The target is a DUF4440 domain-containing protein from Streptomyces: MSQESEDVNAAIAGELRLMDPAVRASRSLAGALLDPEFVEVGASGRRWTYEEMLSALPGLDGGGADRPRHEPSDMAGEVLGPGLVHLTYETVLDGARARRSSLWRRRAGETAWRMYYHQATPVPAGAGSPDRTPPAPDGPA

The starting antibody Fv, numbered sequentially along each chain: VH: EVQLQQSGAEVVRSGASVKLSCTASGFSINAYIMHWVKQRPEKGLEWIGWINDDQHTNYVPKFQGKATMTADTSSNTAYLQLSSLTSEDTAVYYCNAHDVLDGLAAEYWGQGTLVTVSA VL: DIVMTQSQKFMSTSVGDRVSITCKASQNAPIYFAWYQQKPGQSPKLMIYSASFRNTGVPDRFTGSGSGTDFTLTISNMQSEDLADYFCQQHWDDDLTFGAGTKLELK

All structures and effects on binding described here are computed predictions, not measurements.

## Mutant 1: VH Y32N/D53E

Two changes are made, VH Y32N/D53E, and the predicted outcome is a steep decline in binding. VH Tyr32 in CDR-H1 only grazes target Leu29, while VH Asp53 in CDR-H2 hydrogen-bonds to target Ser26 and rests on Leu29. The mutant has no reliable pose, so neither edit can be singled out. The starting design remains the running best.

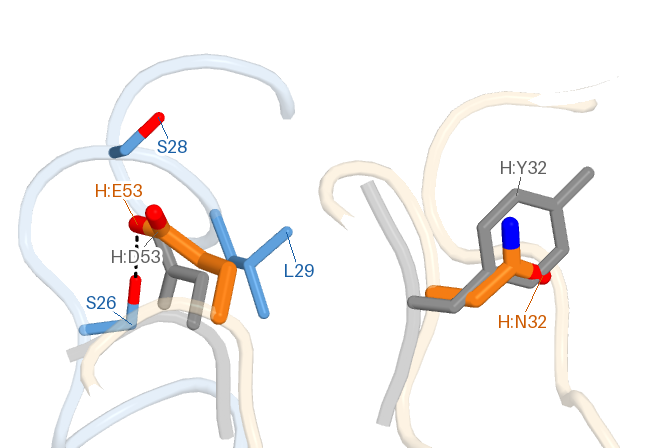
VH Y32N/D53E near target Ser26 and Leu29, with old side chains gray, new ones orange and target residues blue. Each close-up shows one of several predicted models, with close polar atoms joined by dashes; the text follows the consensus of the predictions, so the two can differ.

## Mutant 2: VH N52S, VL F53L

With VH N52S and VL F53L, predicted binding deteriorates sharply. VH Asn52 hydrogen-bonds to the backbone of target Ala22, and VL Phe53 in CDR-L2 lies against target Asn9 and Ile12. Smaller side chains may fall short of these partners, but no dependable pose emerges to check this.

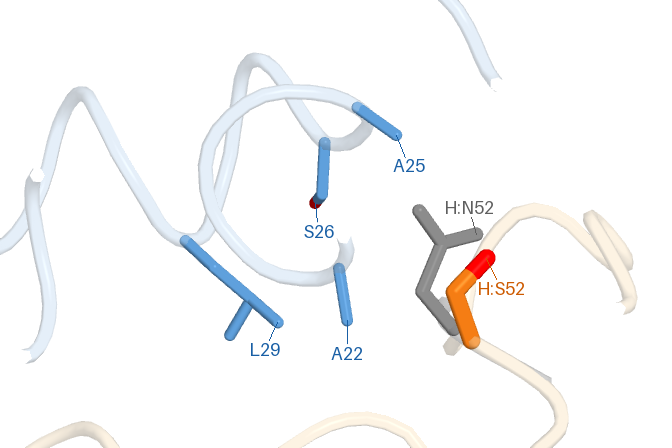
VH N52S beside target Ala22, Ala25 and Ser26.

## Mutant 3: VH D53P/H56K

VH D53P/H56K looks neutral for predicted binding and is not kept. VH Pro53 retains target Leu29 but loses the hydrogen bond to Ser26, and VH Lys56 only brushes target Ala25, where histidine packed. VH Asn52 and Asp54 settle against Ser26, perhaps compensating.

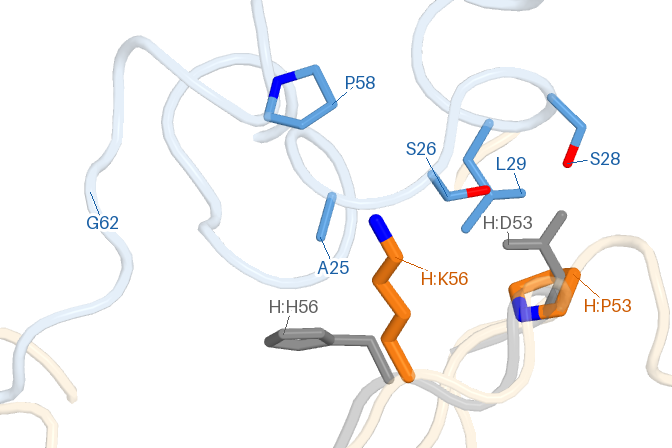
VH D53P/H56K near target Ala25, Ser26 and Leu29.

## Mutant 4: VH V100I/D102Q

The CDR-H3 edits VH V100I/D102Q bring no predicted change in binding and are set aside. VH Ile100 keeps valine's contacts with target Arg17, Val23 and Leu29 but loses Leu33, so extra bulk buys no extra packing. VH Gln102 gives up aspartate's marginal contacts with target Arg17 and Thr111.

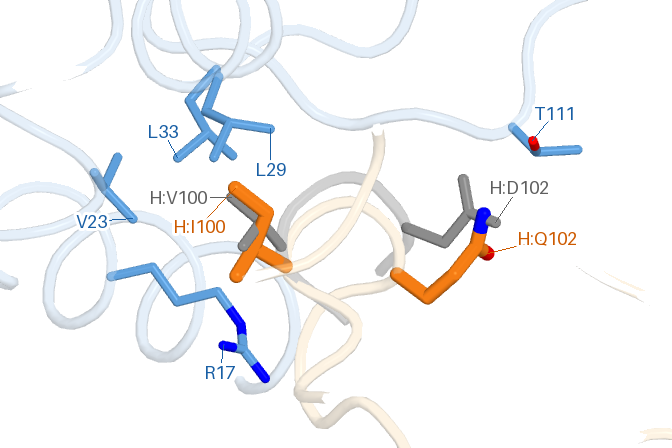
VH V100I/D102Q with target Arg17, Val23, Leu29 and Leu33.

## Mutant 5: VH G103P, VL Y32F

With VH G103P and VL Y32F, predicted binding improves, giving a new running best. VH Pro103 packs against target Ala10, which glycine only skimmed, and may stiffen CDR-H3. In CDR-L1, VL Phe32 loses tyrosine's hydrogen bond to the target Leu16 backbone, but keeps its packing on Leu16 and Pro72 and adds Met19. A plain aromatic ring plausibly suits this nonpolar patch, although either edit could supply the gain.

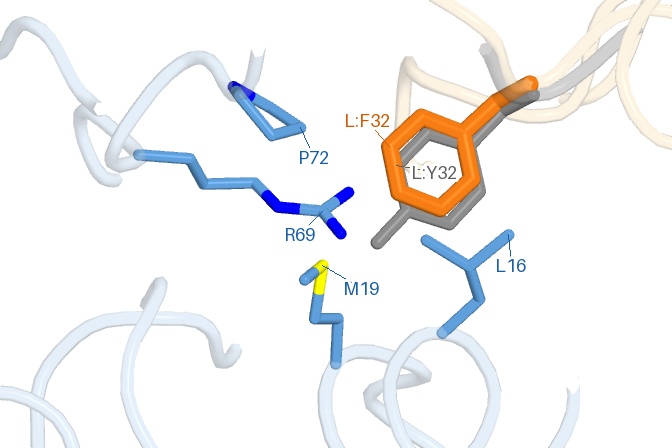
VL Y32F among target Leu16, Met19 and Pro72.

## Mutant 6: VL P30S/N55A

VL P30S/N55A is predicted to help binding and becomes the running best. VL Ser30 stays against target Glu71 but drops proline's contact with Pro72, and VL position 55 has no lasting target contact before or after. Elsewhere, VL Asp94 forms a salt bridge with target Arg69. This may contribute, but the edited residues' own contacts do not explain the gain.

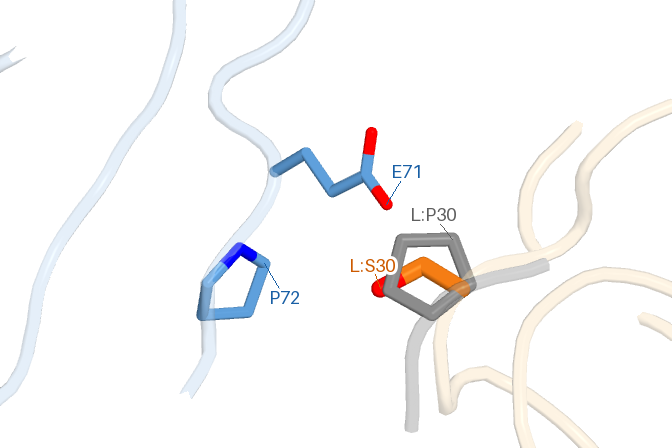
VL P30S beside target Glu71 and Pro72.

## Mutant 7: VL S30D/D93N

The edits VL S30D/D93N produce a large decline in predicted binding. VL Asp30 leaves target Glu71 for Pro72 and Ser73, possibly because the two carboxylates repel. VL Asn28 loses its hydrogen bond to Glu71, while VL Ile31 and Trp92 lose their packing on target Leu16 and Arg69, respectively. VL position 93 remains at the fringe of Arg69.

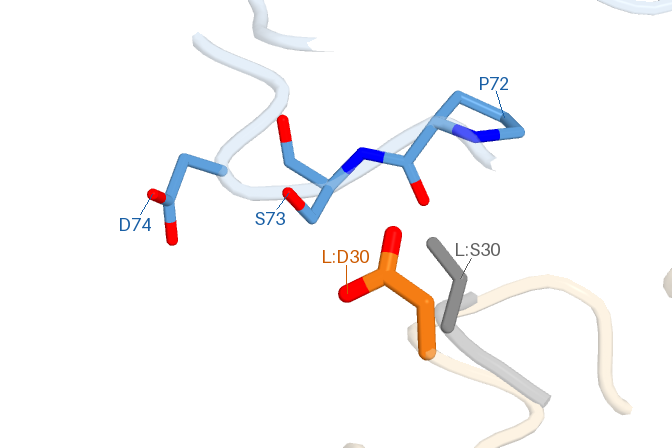
VL S30D near target Pro72, Ser73 and Asp74, with the old binder laid onto the new pose.

## Mutant 8: VH L101F, VL D94N

With VH L101F and VL D94N, predicted binding weakens. VH Phe101 covers target Leu29 and Ala32, whereas leucine covered Ala32 and Leu33. In CDR-L3, neutral VL Asn94 trades the salt bridge with target Arg69 for a hydrogen bond to the Ala65 backbone. VL Phe32 also leaves target Leu16, so several losses could contribute.

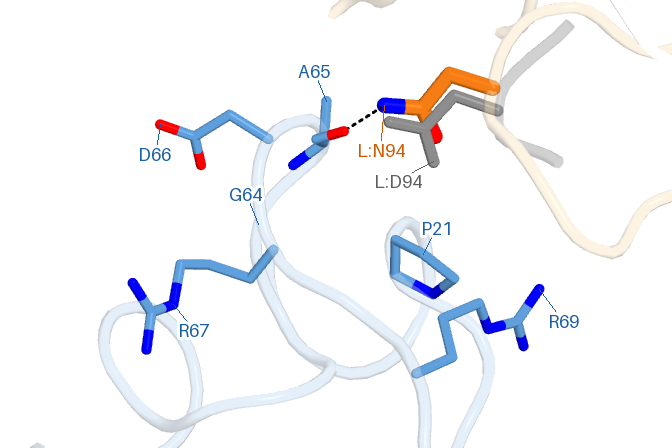
VL D94N near target Ala65, Asp66 and Arg69.

## Mutant 9: VL F32L/D93H

VL F32L/D93H is expected to hurt binding. VL Leu32 holds target Leu16 but loses Pro72, suggesting that a ring spans this patch better. VL His93 loses aspartate's faint contact with target Arg69, and the neighboring VL Asp94 salt bridge disappears.

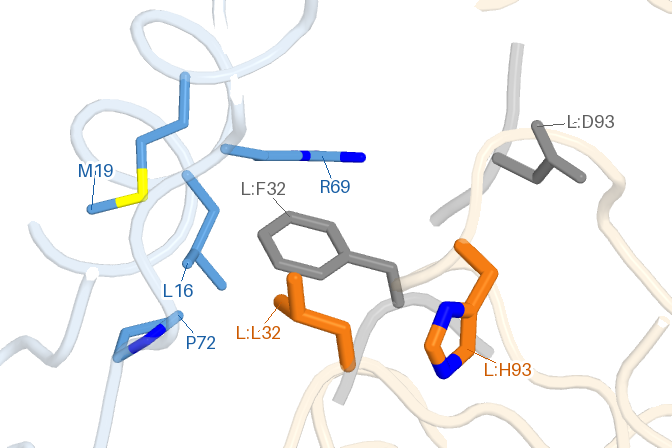
VL F32L/D93H with target Leu16, Met19, Arg69 and Pro72.

## Mutant 10: VH I33V, VL S50F

The pair VH I33V and VL S50F leaves predicted binding about level and is not adopted. The shorter VH Val33 keeps target Ala22 but no longer reaches Leu29. VL Phe50 packs on target Ala13 and Leu16, where serine had only a glancing contact with Leu16. These effects may cancel, and VL Asp94 also drifts near the like charge of target Asp66.

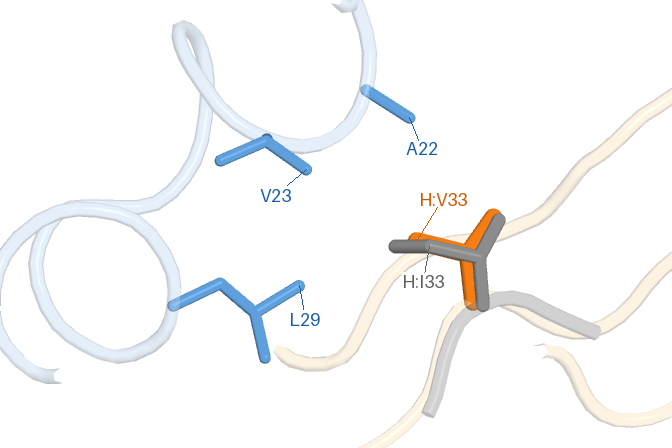
VH I33V with target Ala22, Val23 and Leu29.

## Mutant 11: VH I33V, VL H91E

With VH I33V and VL H91E, predicted binding falls. VH Val33 again loses target Leu29. VL Glu91 makes a backbone hydrogen bond with target Arg69, which histidine scarcely met, but forms no salt bridge, and that of VL Asp94 is lost. Comparison with mutant 10 points toward H91E, unless VL Phe50 was masking a cost of I33V.

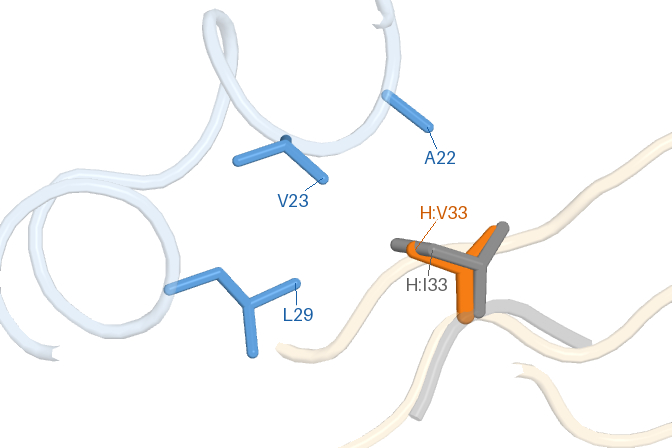
VH I33V beside target Ala22 and Leu29.

## Mutant 12: VH V100N, VL I31V

VH V100N with VL I31V is predicted to impair binding. VH Asn100 gains a hydrogen bond to the target Leu29 backbone but loses valine's packing on Val23 and its backbone hydrogen bond with Arg17. An amide is probably a poor match for this largely aliphatic site. The shorter VL Val31 loosens isoleucine's hold on target Leu16, and the VL Asp94 salt bridge breaks.

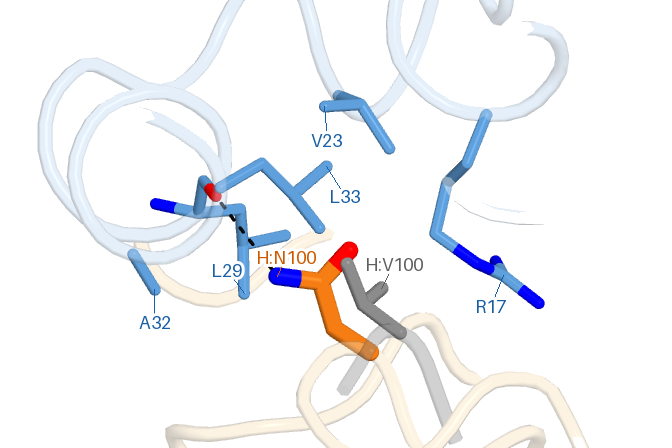
VH V100N among target Arg17, Val23, Leu29 and Leu33.

## Mutant 13: VH Y32D/D99I

The edits VH Y32D/D99I improve predicted binding and are carried into the running best. The contacts do not show why: VH position 32 still only grazes target Leu29, and VH position 99 only grazes target Arg17. The VL Asp94 salt bridge with target Arg69 is lost here too, so it appears dispensable.

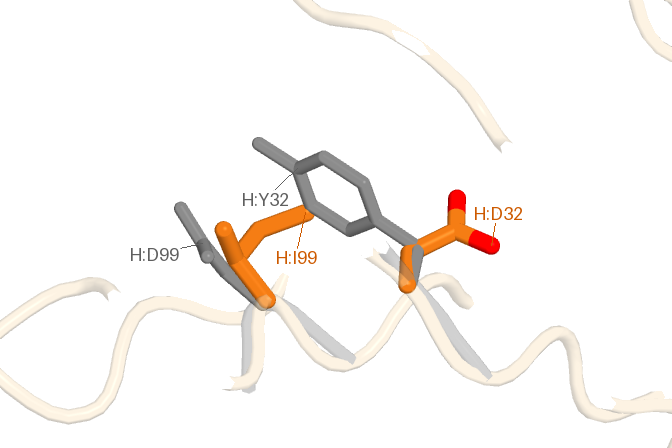
VH Y32D/D99I, with no target residue close enough to be drawn.

## Mutant 14: VH M34V, VL I31L

With VH M34V and VL I31L, predicted binding deteriorates. VL Ile31 packs on target Leu16 and Pro72, whereas leucine loses the first and barely reaches the second. Together with mutant 12, this suggests that isoleucine's shape matters as well as its hydrophobicity. VH position 34 makes no persistent target contact either way, though an indirect effect is possible.

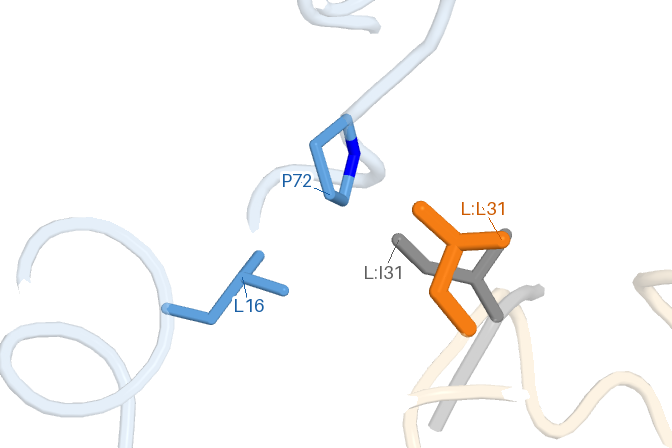
VL I31L near target Leu16 and Pro72.

## Mutant 15: VH N52I, VL D93G

VH N52I with VL D93G is predicted to hurt binding severely, and no reliable pose is found. An isoleucine side chain cannot replace the hydrogen bond from VH Asn52 to the target Ala22 backbone. VL Asp93 has no stable target contact, though glycine could loosen its loop. Both replacements of Asn52 accompany a steep decline, which implicates this residue without isolating it.

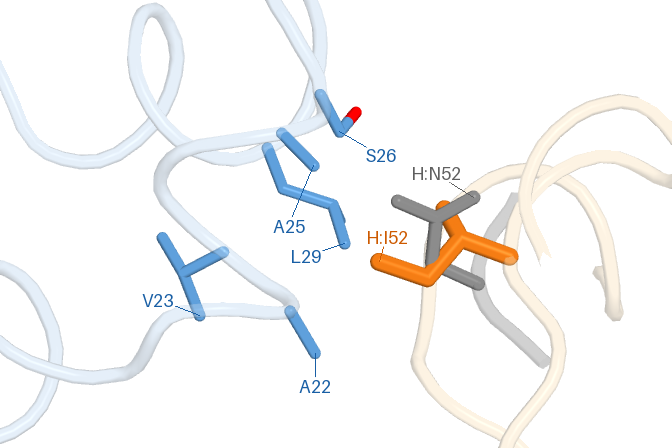
VH N52I near target Ala22, Ala25 and Ser26, with the mutant laid onto the earlier design's pose.

## What the predictions favor

Mutant 13 is the best design overall, carrying VH Y32D/D99I/G103P and VL P30S/Y32F/N55A. It is predicted to bind far better than the start, with a confidently modelled interface.

Its sequence is: VH: EVQLQQSGAEVVRSGASVKLSCTASGFSINADIMHWVKQRPEKGLEWIGWINDDQHTNYVPKFQGKATMTADTSSNTAYLQLSSLTSEDTAVYYCNAHIVLDPLAAEYWGQGTLVTVSA VL: DIVMTQSQKFMSTSVGDRVSITCKASQNASIFFAWYQQKPGQSPKLMIYSASFRATGVPDRFTGSGSGTDFTLTISNMQSEDLADYFCQQHWDDDLTFGAGTKLELK

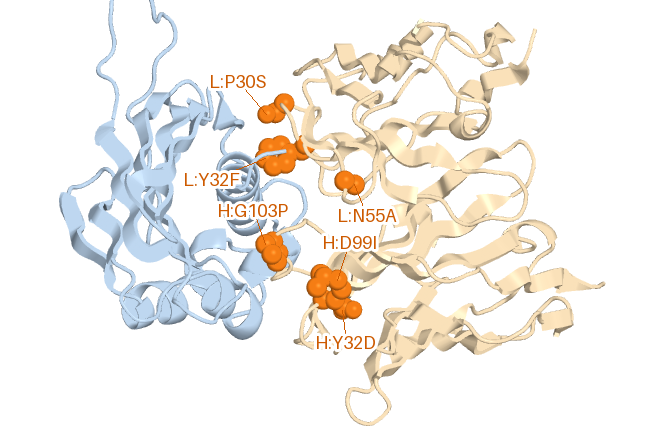
The final complex, with the target pale blue, the binder pale orange and side chains that differ from the start as orange spheres.

The predictions favor nonpolar side chains fitted to two patches. VH Ile33, Val100 and Leu101 cover target Ala22, Val23, Leu29, Ala32 and Leu33, where aliphatic residues suffice and extra bulk shows no benefit. Target Leu16, Met19 and Pro72 are best served by isoleucine at VL 31 and phenylalanine at VL 32.

Around these patches, the favored design keeps hydrogen bonds from VH Asn52 to the target Ala22 backbone and from VL Asn28 to target Glu71. It also keeps aromatic packing by VH Trp50 on target Ala22, VL Phe53 on target Asn9 and Ile12, and VL Trp92 along target Arg69 to Glu71, although the tryptophans and Asn28 are never varied. The hydrogen bond to target Ser26 and the salt bridge to target Arg69 appear optional.

Since every edit is tested with a partner, the cautions are inferences. The predictions argue most strongly against replacing VH Asn52 or placing an acid at VL 30 beside target Glu71. They also disfavor a polar residue at VH 100, an acid at VL 91, and trimming or reshaping the side chains at VL 31 and 32 that cover target Leu16 and Pro72.